# Designing a nanobody against an actinomycete deaminase-reductase domain protein

The target is a bacterial bifunctional deaminase-reductase C-terminal domain-containing protein from Actinomycetes.

Target sequence: MLAQLGQSIDGFIASRTGDAEYVTGDADREHLHRLRALVDAVVVGAATVAADDARLTVRAVPGDNPVRVVLDPRGVLPQDTATLTDGAAATLWVVGPEVEVPDGLADHVEVVRWEDDGPMAPHQVLDLLAARGLTRVLVEGGGRLVSAFVEAGAVDRLFLTTAPVLIGDGVPGLRVGGTDRLADALRPAARRWVLGEDVVTEFVLRDGAPEGGATGRGVTSRPPLRSVGHVPAEDEQVHVVDPDPQGA

Starting nanobody, numbered sequentially along the chain: QVQLQESGGGLVQAGGSLRLSCTTSGFTVSLMNNSWFRQAPGEEREFVGAIRAVGGRTDYADSVKGRFTISRDNAKNTFYLQMNSLKTEDTAVYYCAAGLRKDVRYPSAYLYWGQGTQVTVSS

In silico complex, binder last:
Amino acid sequence: MLAQLGQSIDGFIASRTGDAEYVTGDADREHLHRLRALVDAVVVGAATVAADDARLTVRAVPGDNPVRVVLDPRGVLPQDTATLTDGAAATLWVVGPEVEVPDGLADHVEVVRWEDDGPMAPHQVLDLLAARGLTRVLVEGGGRLVSAFVEAGAVDRLFLTTAPVLIGDGVPGLRVGGTDRLADALRPAARRWVLGEDVVTEFVLRDGAPEGGATGRGVTSRPPLRSVGHVPAEDEQVHVVDPDPQGA
Amino acid sequence: QVQLQESGGGLVQAGGSLRLSCTTSGFTVSLMNNSWFRQAPGEEREFVGAIRAVGGRTDYADSVKGRFTISRDNAKNTFYLQMNSLKTEDTAVYYCAAGLRKDVRYPSAYLYWGQGTQVTVSS
Repeated sequence: MLAQLGQSIDGFIASRTGDAEYVTGDADREHLHRLRALVDAVVVGAATVAADDARLTVRAVPGDNPVRVVLDPRGVLPQDTATLTDGAAATLWVVGPEVEVPDGLADHVEVVRWEDDGPMAPHQVLDLLAARGLTRVLVEGGGRLVSAFVEAGAVDRLFLTTAPVLIGDGVPGLRVGGTDRLADALRPAARRWVLGEDVVTEFVLRDGAPEGGATGRGVTSRPPLRSVGHVPAEDEQVHVVDPDPQGA
Repeated sequence: QVQLQESGGGLVQAGGSLRLSCTTSGFTVSLMNNSWFRQAPGEEREFVGAIRAVGGRTDYADSVKGRFTISRDNAKNTFYLQMNSLKTEDTAVYYCAAGLRKDVRYPSAYLYWGQGTQVTVSS
């Protein structure tokens, strides 16, 4: 299970107005497309797709497209988005139990109704995908969704790209729980390299990361954070709608 | 409940033609990659061909390319293998399969399998 997030060095993915253009550069985009080419499915929050109209396809590098999984517990995904209209790859549109789904969806779209009254917890999302044979998974998208998956202990490898940009305030990037003491902070094994103007850090969060990585250095992974994955809604700056984290 | 059921197998003379059908239920046939595999006695299961969920792009084993054609009928939730110019080496049990993984040539890409239908090509 992989996660990827691009953010400013001061920890944001967009400005206060939601402007997210050019946070990270072209080399990071190629790296992202390589990750998409390695997996069977890509998971993203509906608000991220709504804001960016992300296609979630492999275009910058050779490779076949993954299945696109859009998590939409409240049914906020606009019907004219590329993931619902473009026919470029299969889309699993995962909706809450009471979401009204329109007629006449494109042939490449499957609606998956969440039957539990509870939140779309990260491990339950992965179980849903595993039941469909989708075991190589990448979580992309907003900081909230990636943070929820990391906090749930659901991520084997996290690719965090930091750009030399100071946004100051805006839409948060990666936010895992907090600690009162730095001694209790998570310090996973990590590898870093340059992607154009950006730096990517690959964190090893669990054993069982994809084959062929150089991240098998003898640095011990620390336990996952205790579940603090209930992330408060920030309705006034909603460009990303995440499912409730595990433990909500 | 997902089910796949092959039909159309049988005995045919070399140079002849045969059409296999895979009737599916419990999923929408156009939302998965659909494939045919075959297995002769004492041999490993061999990829024959696939039709992908999106765009309908087809892929075939070199041994059948130009002779076999995969197609899909979304209204009937069924996909087909049209086999032309049959050879004795095409004799096998033919399996239909469906799955979401993009490695369509490998059996591990498929979650659902039919029971198989015998095709026998006599000279």

All structures and binding outcomes here are computational predictions, and none has been measured.

## CDR1 and the charged stretch of CDR3

Problem 1. What does L31W/L111D do to the starting nanobody, our first reference?

Solution. It is predicted to bind worse. In the reference, L31 in CDR1 rests on target H108, V109 and E110, and L111 in CDR3 lies against target R132. The variant has no reliable modelled pose, and the loss cannot be assigned to either mutation.

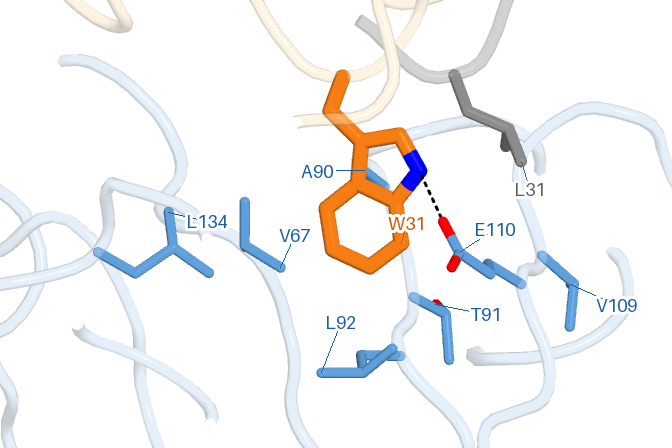
L31W near target V109 and E110, with the old side chain gray, the new one orange and target residues blue. Only one of the repeated predictions is pictured each time, with dashes for its possible hydrogen bonds; only those that persist from model to model count as bonds in the text.

Problem 2. How does L31V/D103E compare with the start?

Solution. It gives a large predicted gain and becomes the reference. V31 touches the same target residues as leucine. E103, like aspartate, forms a salt bridge with target R136 near the like-charged target D40.

The new contacts lie elsewhere: binder S30 meets target D107 and hydrogen-bonds to its backbone, and binder L100 reaches target V67. The smaller valine may let CDR1 settle closer, but this round cannot separate the mutations.

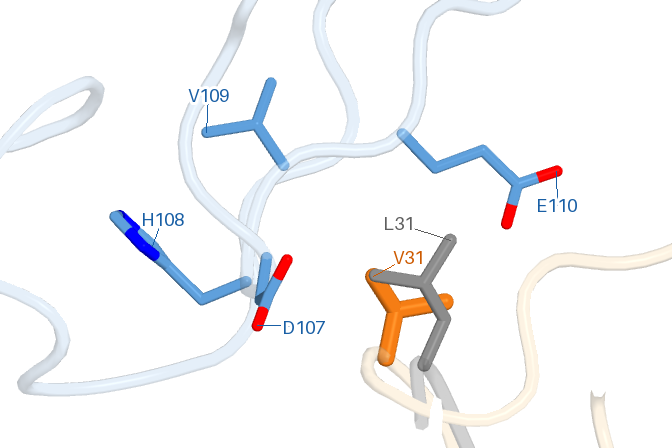
L31V beside target D107, H108, V109 and E110.

Problem 3. What happens with R101G in CDR3?

Solution. The calculation strongly disfavors it. R101 forms a salt bridge with target D40 and lies against target G133, although the positive target R136 is close. With glycine, no dependable pose emerges, perhaps because the charge pair is gone and the loop is more flexible.

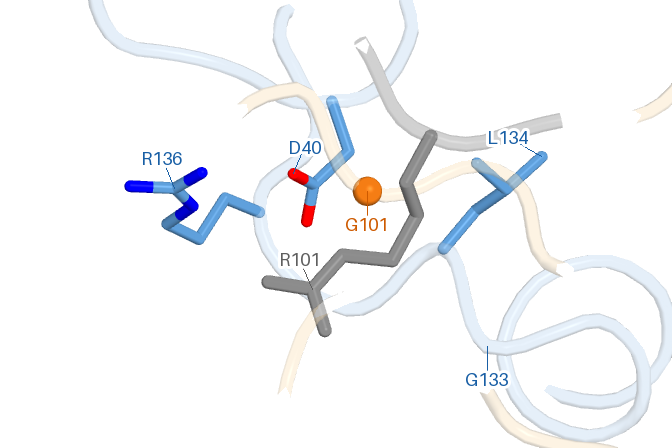
R101G beside target D40, G133 and R136.

Problem 4. And the pair R101G/E103N?

Solution. This is also a large predicted loss, with no settled pose. Neutral N103 would avoid repulsion from target D40, but it also gives up the salt bridge to target R136. It does not make up for the missing arginine.

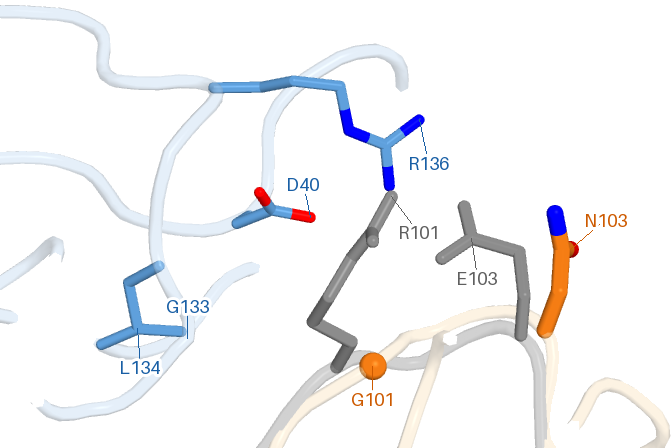
R101G/E103N laid onto the reference pose, near target D40 and R136.

Problem 5. How does K102M fare?

Solution. It is predicted to bind far worse. K102 hydrogen-bonds to the backbone of target R36, A37 and V39, around the end of a helix, and to that of target D64. Methionine has similar reach but cannot donate these bonds, which probably explains why the variant cannot be placed reliably.

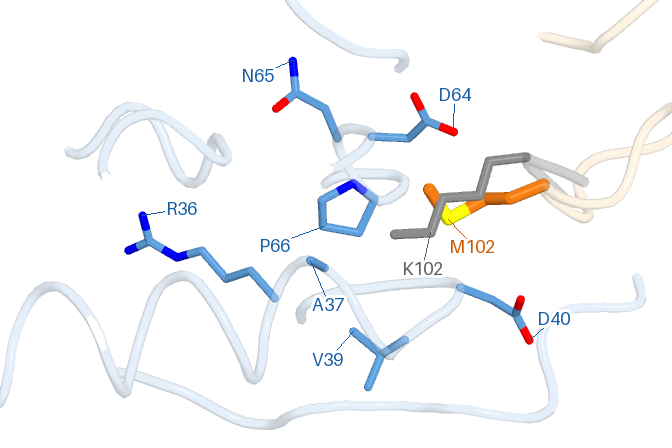
K102M among target R36, A37, V39 and D64.

## Packing and polar contacts in CDR1 and CDR3

Problem 6. What is the effect of V31S?

Solution. The result is a large predicted loss. Valine fits against target H108, V109 and E110, where a loop runs into a strand, while the serine variant has no trustworthy pose. Small, polar serine likely offers too little nonpolar surface.

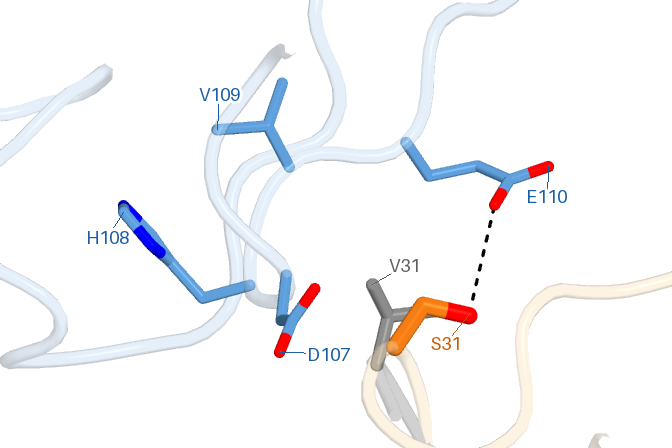
V31S beside target H108, V109 and E110.

Problem 7. What about V31Y/L111N?

Solution. It is strongly disfavored by the calculation, and its placement is uncertain. Tyrosine may crowd valine's site at target H108 to E110, and asparagine may pack less well than leucine against target R132. Either or both could be responsible.

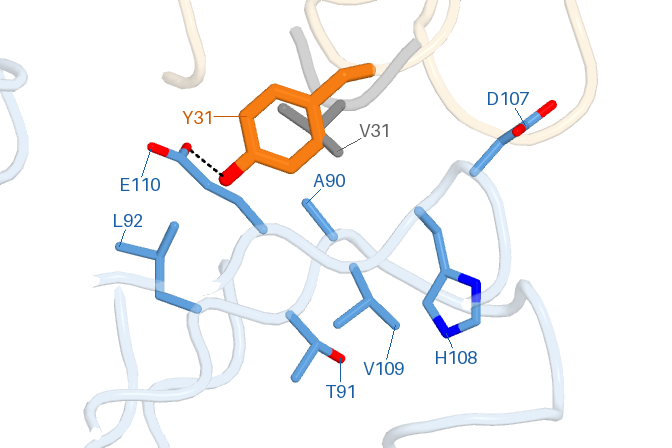
V31Y near target A90, L92, H108 and E110.

Problem 8. How does L111W perform alone?

Solution. It is predicted to bind far worse. Leucine leans on target R132, but with tryptophan no convincing complex appears. Being hydrophobic is apparently not enough here, and the broad ring may be the wrong size or shape.

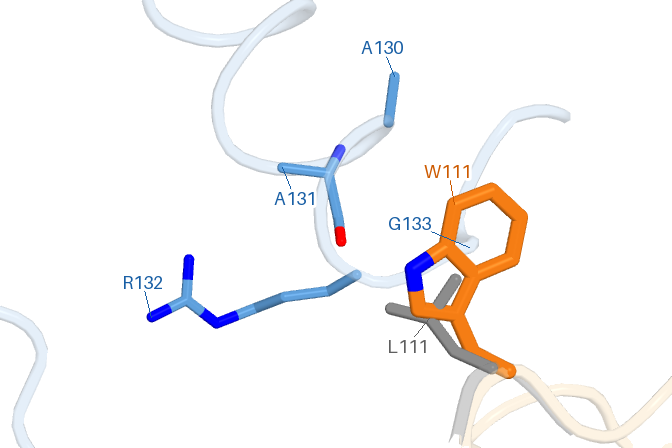
L111W beside target A131, R132 and G133.

Problem 9. What follows from V31R/K102I?

Solution. A large predicted loss follows, with no clear pose. Isoleucine cannot make lysine's hydrogen bonds to the target backbone, and arginine puts a long, charged chain in valine's packing site. Rounds 5 and 6 suggest that both positions are sensitive.

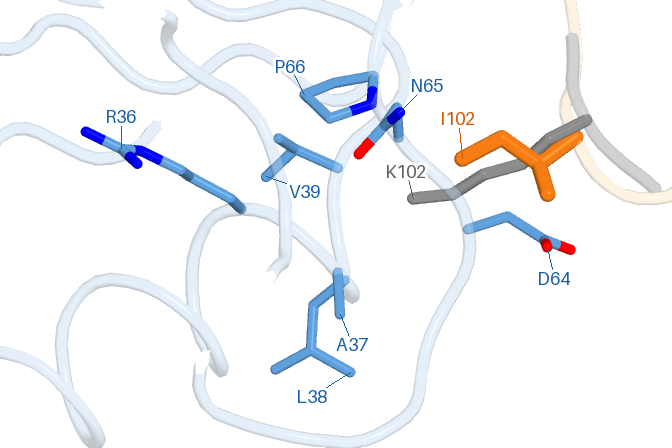
K102I laid onto the reference pose, among target R36, A37, V39 and D64.

Problem 10. What does T28N do in CDR1?

Solution. Predicted binding is essentially unchanged, so the reference keeps threonine. T28 only grazes target D107, and N28 brushes target D107 and E110. The position seems too peripheral for this swap to matter.

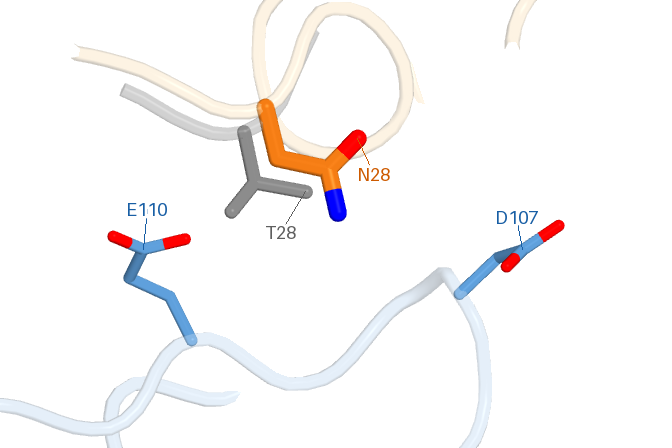
T28N near target D107 and E110.

Problem 11. How does V31N/L100Y compare with the reference?

Solution. The calculation strongly disfavors the pair. In the reference, V31 sits on target H108 to E110 and L100 on target V67 and L134. The variant yields no reliable pose, so contacts cannot show which mutation is responsible.

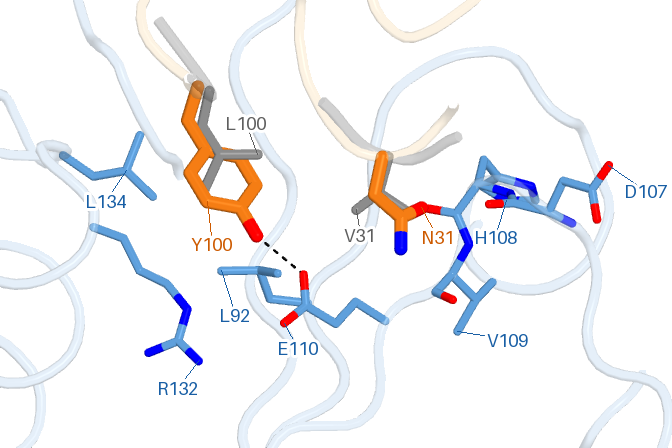
V31N/L100Y near target H108, E110, R132 and L134.

## CDR2 and the salt bridges

Problem 12. What happens with V54G in CDR2?

Solution. It is predicted to bind better and is carried forward. V54 packs against target A88 and A89, whereas G54 only skims target G87 and H108. However, neighboring binder G55 gains a backbone-to-backbone hydrogen bond with target G87. Glycine plausibly lets the loop bend or approach closely enough to form that bond.

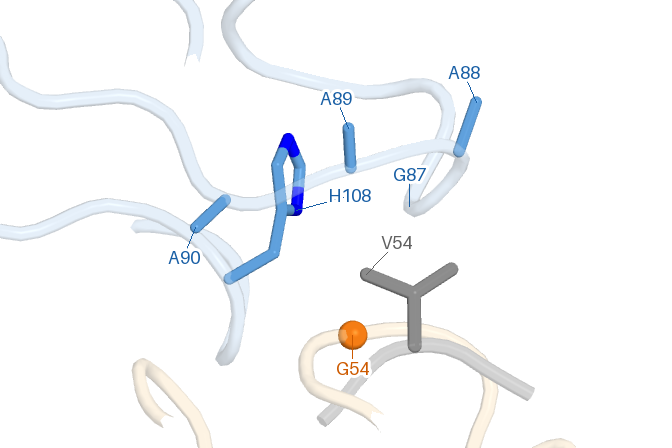
V54G beside target G87, A88, A89 and H108.

Problem 13. How does R52L/R101L fare?

Solution. It is a predicted loss. R52 forms a salt bridge with target D64, while L52 makes no lasting contact. L101 still touches target D40, but loses the salt bridge to it and the hydrogen bonds that R101 makes in this reference to target T135 and the backbone of target G133. Removing a positive charge near target R136 apparently does not compensate, though each mutation's share is unknown.

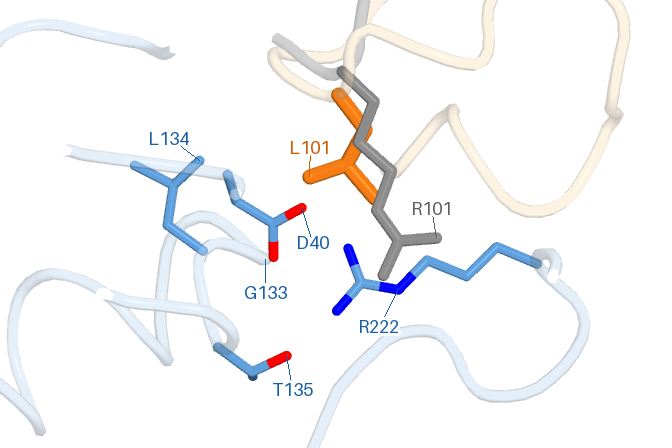
R101L beside target D40, G133 and T135.

## Around target E110

Problem 14. What does L100Y do by itself?

Solution. It is favored by the calculation and joins the reference. Tyrosine keeps leucine's contacts with target V67, R132 and L134 and adds a hydrogen bond to target E110. A ring tipped with a hydroxyl seems well suited to a nonpolar patch bordered by an acid. This points to V31N as the likely trouble in round 11, although that variant also lacked G54.

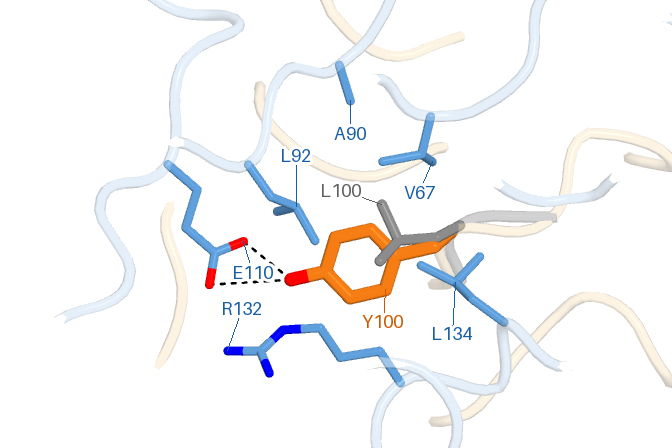
L100Y among target V67, E110, R132 and L134.

Problem 15. What is the effect of V31L, which restores the starting residue?

Solution. It is predicted to bind far worse, so valine stays. Both side chains touch target H108, V109 and E110, so the contacts do not explain the difference. Compact valine may simply fit better. The result suggests that L31V contributes to the gain in round 2, while the effect of D103E alone remains unknown.

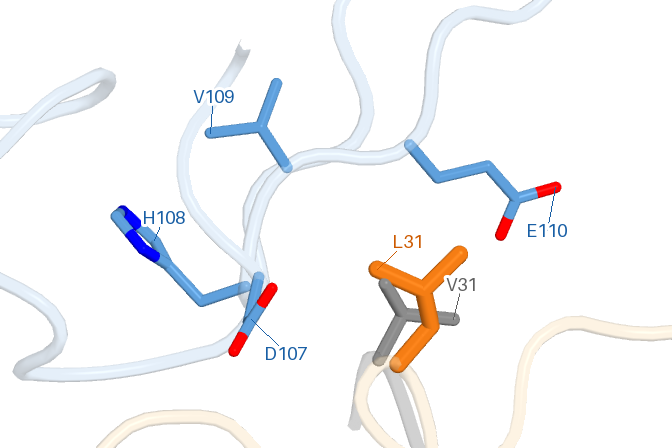
V31L beside target H108, V109 and E110.

## The whole interface

The best design comes from round 14 and carries L31V/V54G/L100Y/D103E. It is predicted to bind far better than the start, with a confidently modelled interface.

Final sequence: QVQLQESGGGLVQAGGSLRLSCTTSGFTVSVMNNSWFRQAPGEEREFVGAIRAGGGRTDYADSVKGRFTISRDNAKNTFYLQMNSLKTEDTAVYYCAAGYRKEVRYPSAYLYWGQGTQVTVSS

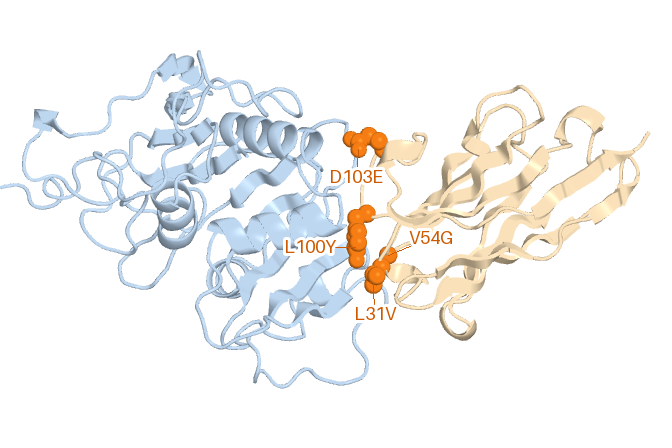
The final complex, with the target pale blue, the nanobody pale orange and side chains that differ from the start as orange spheres.

In CDR3, the predictions favor a charged stretch: R101 pairs with target D40, K102 donates hydrogen bonds to the target backbone, and an acid at 103 pairs with target R136. Beside it, they favor tyrosine at 100, which both packs and bonds to target E110, and leucine at 111 against target R132.

In CDR1, they favor a compact hydrophobic valine at 31, with binder S30 and framework N74 hydrogen-bonding to target D107. In CDR2, the favored design keeps R52 and R57 on target D64 and has glycine at 54, next to the backbone bond between binder G55 and target G87.

The calculations argue against stripping the positive side chains from binder positions 101 and 102, placing tryptophan at 111, or exchanging V31 for a larger or more polar residue.